The target, a ParB-like nuclease domain-containing protein from Chryseobacterium: MVREATVGQAKNWISTELGMQSVKAIDDIAGKLAKNDPFVFSQPIKVVQAEGKTFILNGHHRIEAAIKMGYEGSIPYQRIPASQISQHSGFSNISELLKAFGH

The starting design, an 87-residue minibinder: SDKMRKEFEKRIEDHGYSIYSFERFLLSIGVDVDEFYKKVNEKKSIKEAMDFVLKVLEEAKKKASPKLKKHIEERKELMKKIKKEAQ

A model of the two together, with the target as the first chain:
Amino acid sequence: MVREATVGQAKNWISTELGMQSVKAIDDIAGKLAKNDPFVFSQPIKVVQAEGKTFILNGHHRIEAAIKMGYEGSIPYQRIPASQISQHSGFSNISELLKAFGH
Amino acid sequence: SDKMRKEFEKRIEDHGYSIYSFERFLLSIGVDVDEFYKKVNEKKSIKEAMDFVLKVLEEAKKKASPKLKKHIEERKELMKKIKKEAQ
């Protein structure tokens, strides 16, 4: 089930992407958003919700770009069940994710 | 004033890295970004700001998984580089 969020909601989501991201990579996506490129969000952002928090499993760069450029459109996202996060992330289970990012 | 925050942001982006990615990493390791920048803006120089950021990252490292420790170290190395460049 695909849901919709605003930048205001998504800025509180916790990224599980560990690498430092380049300005160029983020600016490339921000430029596409500014041009209303329909393919930026053709695949929904993937999140998991636990302990009152929302964790991004996939789509970190698109969220960073949307925040940077002040995106005013809807951000489509899919909530992944905690039992399925190994299929959508590098985490084996929700307990591993919460140990790393559940602070 | 936001003078020190802006200097910090400029230094990160001058090295080719997204400040938004850095802020989201802080959220990911349990750091309150608003309080972080409040403390950064209290510093009198970029060297003092870098020392504060290094302290924040070192404290986060003590609680981090081995994989997360590696990524914290990458950010520490960038802060050390900025500090050295600032003289």

The site centred on a target loop running from W13 to S22, flanked by V23, a helix carrying E64, I67 and K68, and F101 near the chain's end. Binder residues G16 and S18 made backbone-to-backbone hydrogen bonds with target V23 and Q21. The binder's second helix met both the loop and the E64 helix, while its fifth lay against target L18 and M20. All structures and outcomes here were computed, not measured, so experiments might tell a different story.

The first candidate carried E13->R, replacing a glutamate in the binder's first helix that only grazed target V23. Predicted binding was about the same, and the starting design was retained. The arginine found no lasting partner, and binder S28 lost its hydrogen bond to the backbone of target S15. Charge at this position appeared to matter little.

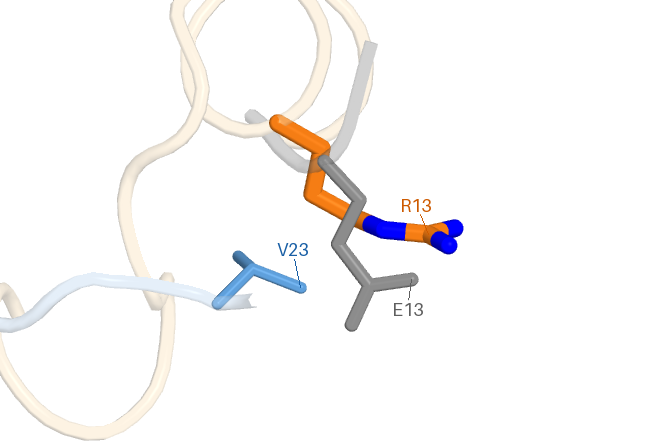
E13->R beside target V23, with the old side chain in gray, the new one in orange and target residues in blue. In every panel, a dashed line is a polar contact in that particular model; only those that persist from model to model count as bonds in the text.

K67->Y changed a lysine in the fifth helix that rested against target L18. The modelled interface improved, making this the best design so far. The tyrosine kept that contact, reached target F91, A100 and F101, and hydrogen-bonded to the backbone of target T16. Binder S65 also engaged target A100, and binder R24 gained a hydrogen bond to target S15. An aromatic ring with a polar tip probably suited this hydrophobic patch better than a flexible, charged chain.

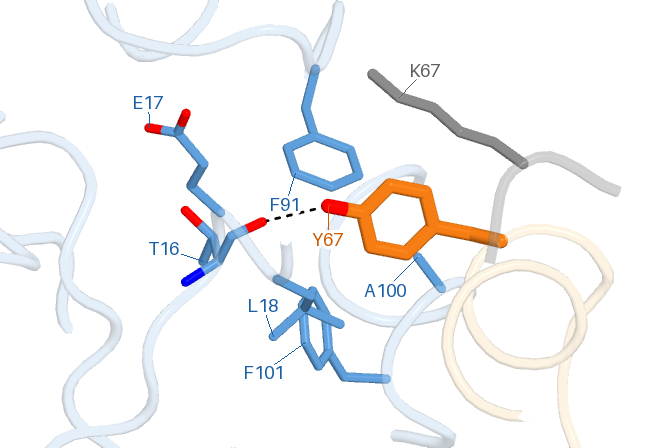
K67->Y among target T16, L18, F91, A100 and F101.

On that background, S65->T altered the binder loop serine that touched target A100 and hydrogen-bonded to its backbone. The candidate was a better predicted binder, and the substitution was kept. Threonine made the same contacts, while binder R24 and S28 lost hydrogen bonds to target S15 and binder Y20 left target E64. The contacts did not explain the gain, though a branched side chain may have steadied the loop.

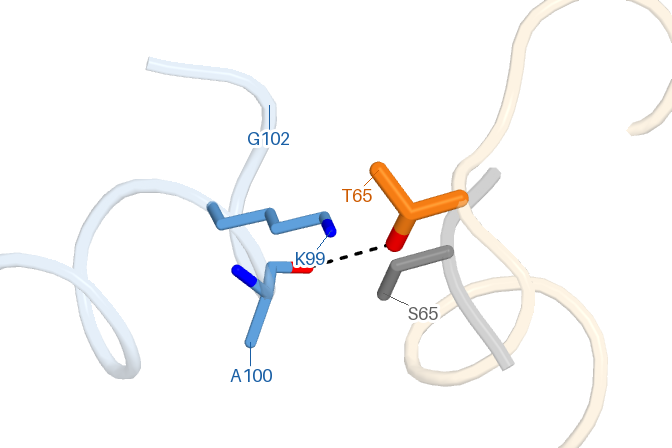
S65->T near target K99, A100 and G102.

Next came H71->Q, at a fifth-helix histidine lying against target L18. The modelled interface deteriorated sharply relative to the best design so far. The binder could no longer be placed reliably on the target, so no new contacts could be read. Glutamine can mimic some of histidine's hydrogen bonding, which suggested that polarity alone was insufficient.

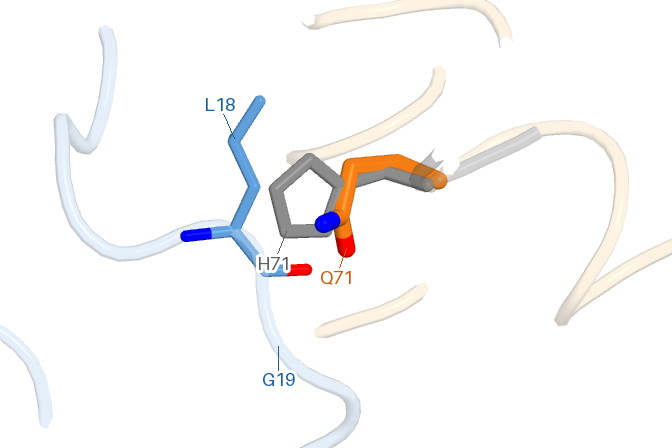
H71->Q beside target L18 and G19.

H71->L exchanged the same histidine, the neighbour of target L18, for a hydrophobic residue. This too was a far poorer predicted binder, with no dependable placement. Since neither a polar nor a greasy replacement served, histidine's combination of a flat ring and hydrogen-bonding nitrogens may have been what mattered. The histidine stayed.

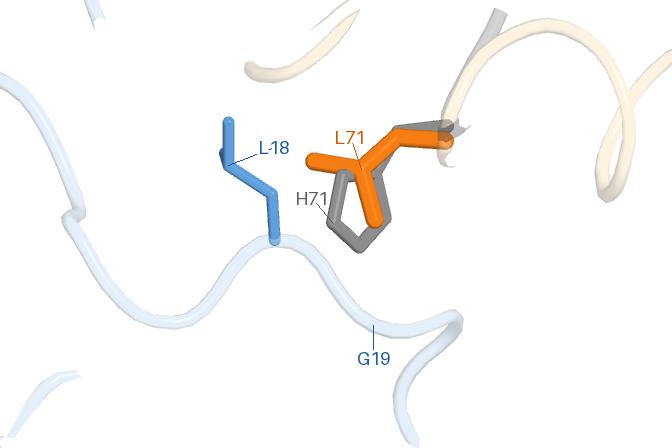
H71->L beside target L18 and G19.

S28->A removed the hydroxyl from a second-helix serine that by then only brushed target I14, S15, L18 and F101. The modelled interface improved, and alanine joined Y67 and T65 in the best design so far. Its methyl group settled against target F101. Burying a hydroxyl without a partner is costly, and this one no longer bonded to the target, so a small nonpolar group was plausibly the better match.

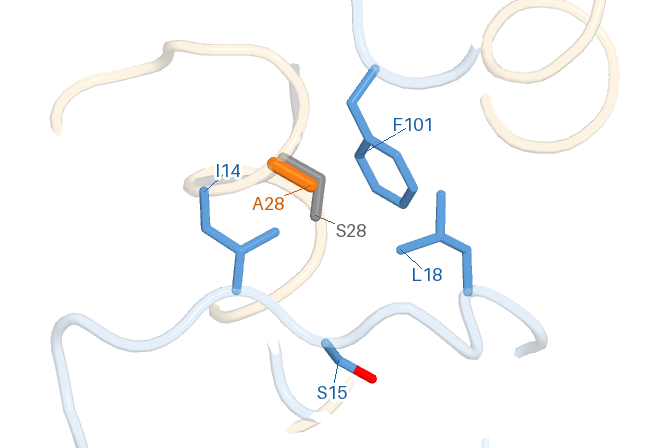
S28->A among target I14, S15, L18 and F101.

With E74->D, a fifth-helix glutamate at the fringe of target M20 was shortened by one carbon. The modelled interface was essentially unchanged, and the substitution was not kept. Aspartate was just as marginal to M20, suggesting that neither acid contributed much.

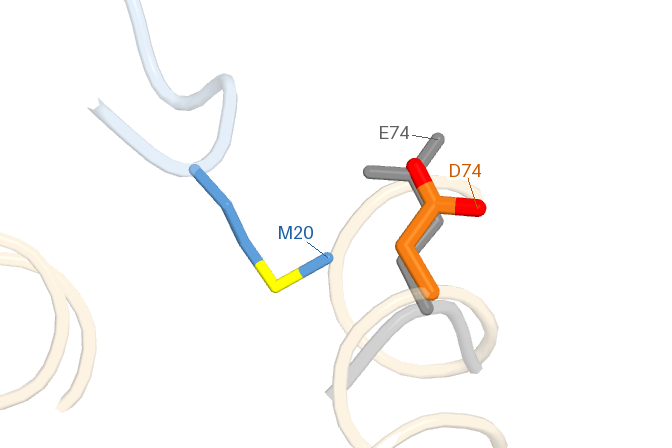
E74->D near target M20.

L27->A trimmed a second-helix leucine that leaned on target N12 and I14. The result was a poorer predicted binder, so leucine remained. Alanine had no persistent contact with the target, binder A28 slipped off target F101, and binder S21 lost its hydrogen bond to the backbone of target Q21. The leucine's reach probably helped seat the whole helix.

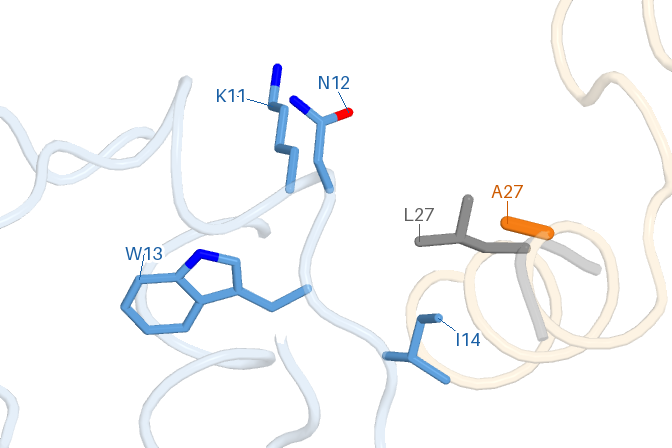
L27->A alongside target K11, N12, W13 and I14.

One candidate combined S18->Q and E74->W. The loop serine touched target Q21 and paired with its backbone, while the glutamate skimmed target M20. The modelled interface deteriorated, and both substitutions were dropped. Yet glutamine preserved the serine's interactions and added target I26 and K68, and tryptophan lay against target M20. More contact thus brought no benefit. Crowding or the burial of polar atoms might have been responsible, but neither substitution could be blamed individually.

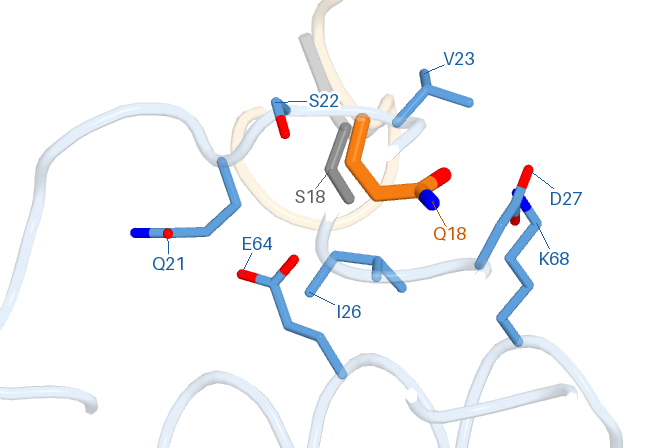
S18->Q with surrounding target residues, including Q21, I26 and K68.

A28->M lengthened the binder side chain that sat against target F101. This candidate was a poorer predicted binder than the best design so far. Methionine reached target I14 and L18 as well as F101, but binder F25 lost target L18, binder L27 lost target N12, and binder S21 lost its hydrogen bond to target Q21. The added bulk seemed to gain local contact by disturbing the rest of the helix.

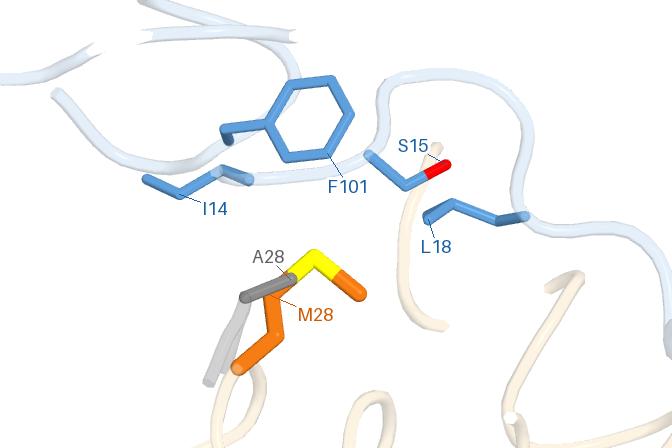
A28->M among target I14, S15, L18 and F101.

R24->E reversed the charge of a second-helix arginine that hydrogen-bonded to the backbone of target A10 and W13 and lay along target E64 and I67. The modelled interface deteriorated greatly, and the substitution was discarded. Glutamate touched and hydrogen-bonded to target H60, but gave up the arginine's backbone bonds and sat against target E64. Repulsion between the two acids was a likely cause, perhaps compounded by losing the hydrophobic contact with I67.

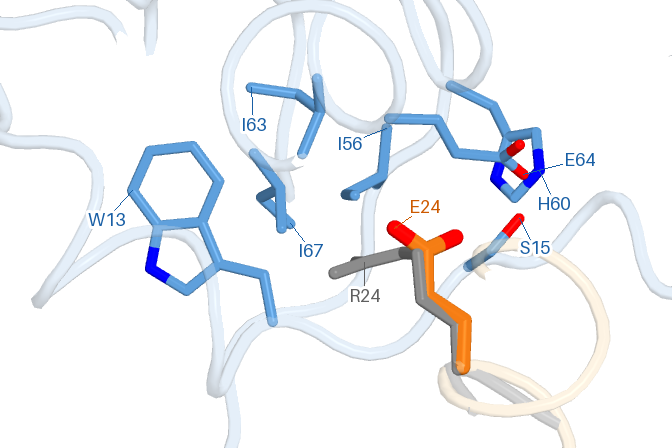
R24->E with nearby target residues, including W13, H60, E64 and I67.

E13->D shortened the first-helix glutamate, which in the best design so far rested on target V23. The candidate was neither a better nor a poorer predicted binder, and glutamate stayed. Aspartate made only glancing contact with V23, while binder S18 picked up that target residue. As with arginine earlier, the position seemed tolerant.

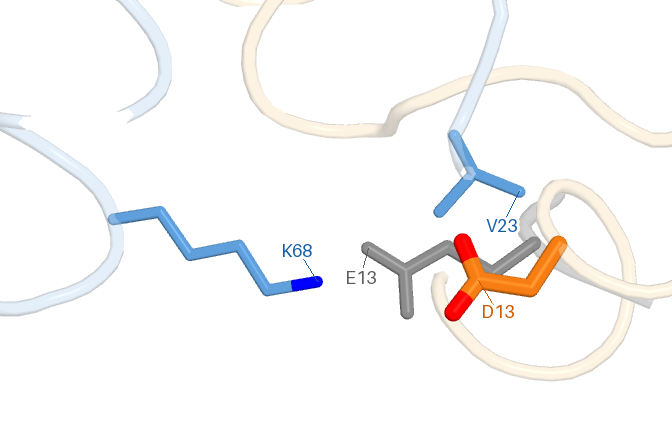
E13->D near target V23 and K68.

A28->E put an acid in place of the alanine adjoining target F101. A poorer predicted binder resulted, so alanine was retained. Glutamate still touched F101, but binder S21 and L27 lost the same interactions as they had with methionine. Two chemically different, longer residues causing similar losses pointed to limited room, with charge beside a hydrophobic patch a possible further cost.

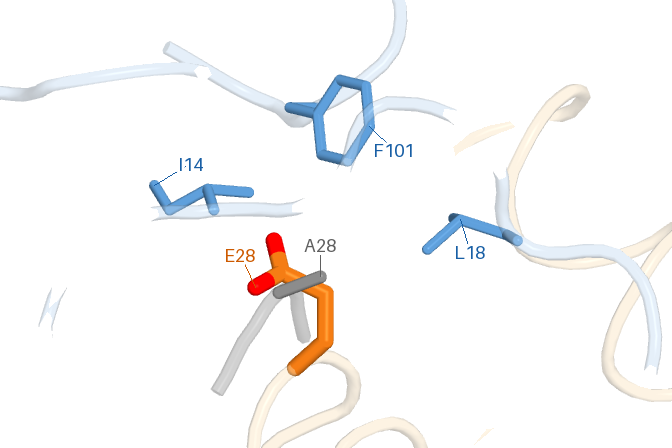
A28->E among target I14, L18 and F101.

G16->A added a methyl group to the binder loop glycine whose backbone paired with target V23. The modelled interface held about level, and the substitution was not carried forward. The hydrogen bond survived, and binder S18 gained contact with V23. Because the bond used main-chain atoms, it apparently did not require glycine.

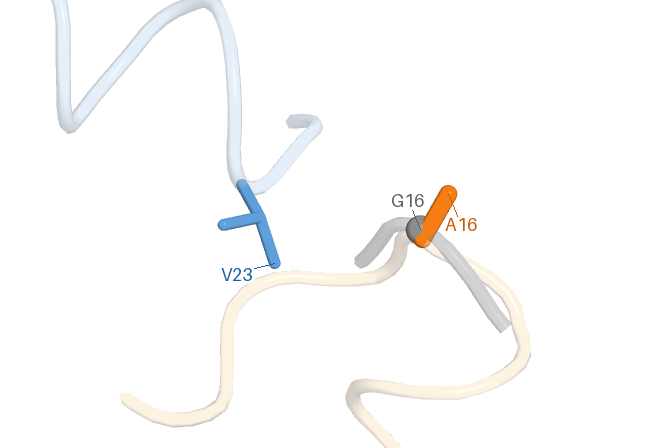
G16->A beside target V23.

L68->W enlarged a fifth-helix leucine in contact with target F101. The candidate was a much poorer predicted binder and was set aside. No trustworthy bound arrangement emerged, so the reason remained uncertain. The large indole ring may have fitted neither against the target nor among the binder's own helices.

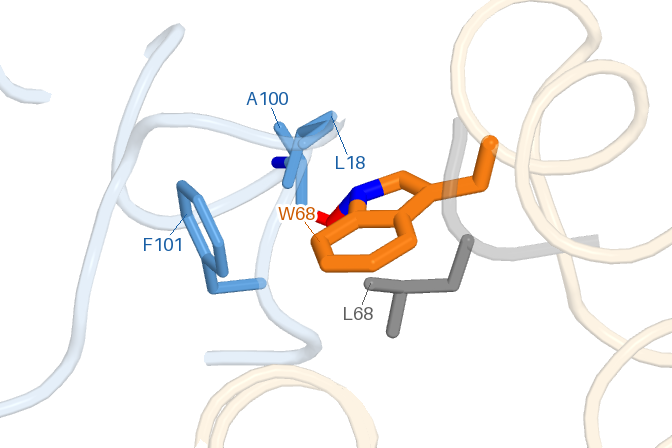
L68->W near target L18, A100 and F101.

F25->A and Y67->T together replaced two aromatic binder residues. The phenylalanine touched target L18, while the tyrosine met target L18, F91, A100 and F101 and bonded to the backbone of T16. The modelled interface deteriorated severely, and neither substitution was kept. The binder's position on the target became uncertain. Losing both rings probably removed much of the hydrophobic fit, although their separate shares were unknown.

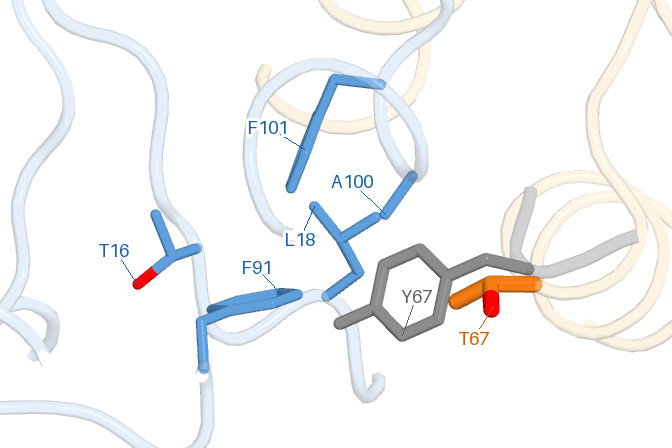
Y67->T, with the variant overlaid on the earlier design's pose, near target T16, L18, F91, A100 and F101.

R24->F and R75->Y together replaced two binder arginines. R24 bonded to the backbone of target A10 and W13 and touched E64 and I67, while R75, in the fifth helix, bonded to the backbone of target L18 and touched M20. The candidate was a better predicted binder, and both substitutions were kept. Phenylalanine nestled among target K11, W13, S15, I56, I63, E64 and I67, and tyrosine maintained contact with target M20. Binder S18 and S21 gained hydrogen bonds to target E64, and binder Y20 came to rest against it. The arginines' backbone bonds disappeared, as did the contacts of binder F25 and Y67 with target L18. Filling an isoleucine-lined pocket plausibly outweighed these losses, but neither substitution was tested alone.

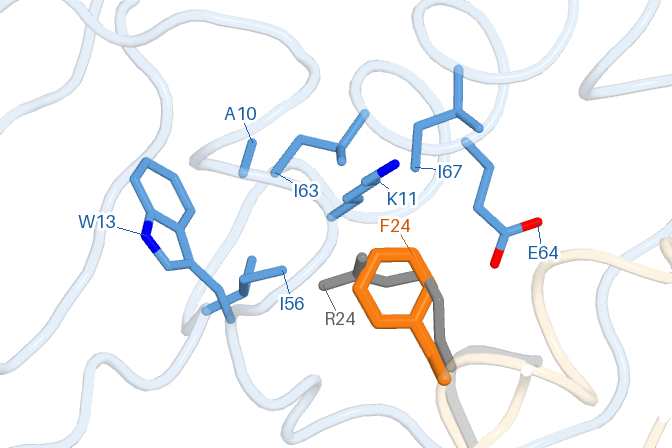
R24->F with surrounding target residues, including W13, I56, I63 and I67.

That candidate was the best overall. Carrying R24->F, S28->A, S65->T, K67->Y and R75->Y, it was a far better predicted binder than the starting design, and its interface was modelled with confidence.

The final design: SDKMRKEFEKRIEDHGYSIYSFEFFLLAIGVDVDEFYKKVNEKKSIKEAMDFVLKVLEEAKKKATPYLKKHIEEYKELMKKIKKEAQ

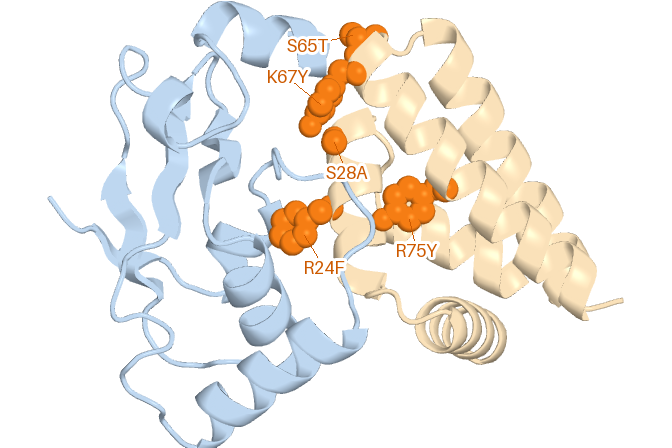
The final complex, with the target in pale blue, the binder in pale orange and the side chains that differ from the start as orange spheres.

The predictions favored a binder that paired with the target's backbone and covered the hydrophobic surfaces nearby. Binder G16 and S18 supplied the pairing at target V23 and Q21, while binder S18 and S21 offered small polar partners to target E64. Tyrosine at binder position 67 suited the patch formed by target F91, A100 and F101, supported by threonine at 65 and leucine at 68. Histidine was preferred at 71, against target L18, as were leucine at 27 and the small, nonpolar alanine at 28. Aromatic residues at binder positions 24 and 75 were favored as a pair, one in the pocket of target I56, I63 and I67 and the other on target M20.

The predictions disfavored an acid at binder position 24, long side chains at 28, alanine at 27, tryptophan at 68, and glutamine or leucine at 71. They also went against removing the rings at 25 and 67 together, and against combining glutamine at 18 with tryptophan at 74. The single substitutions at 13, 16 and 74 made little difference. Extra contact was no guarantee of better predicted binding, and the size and chemistry of each side chain appeared to matter more.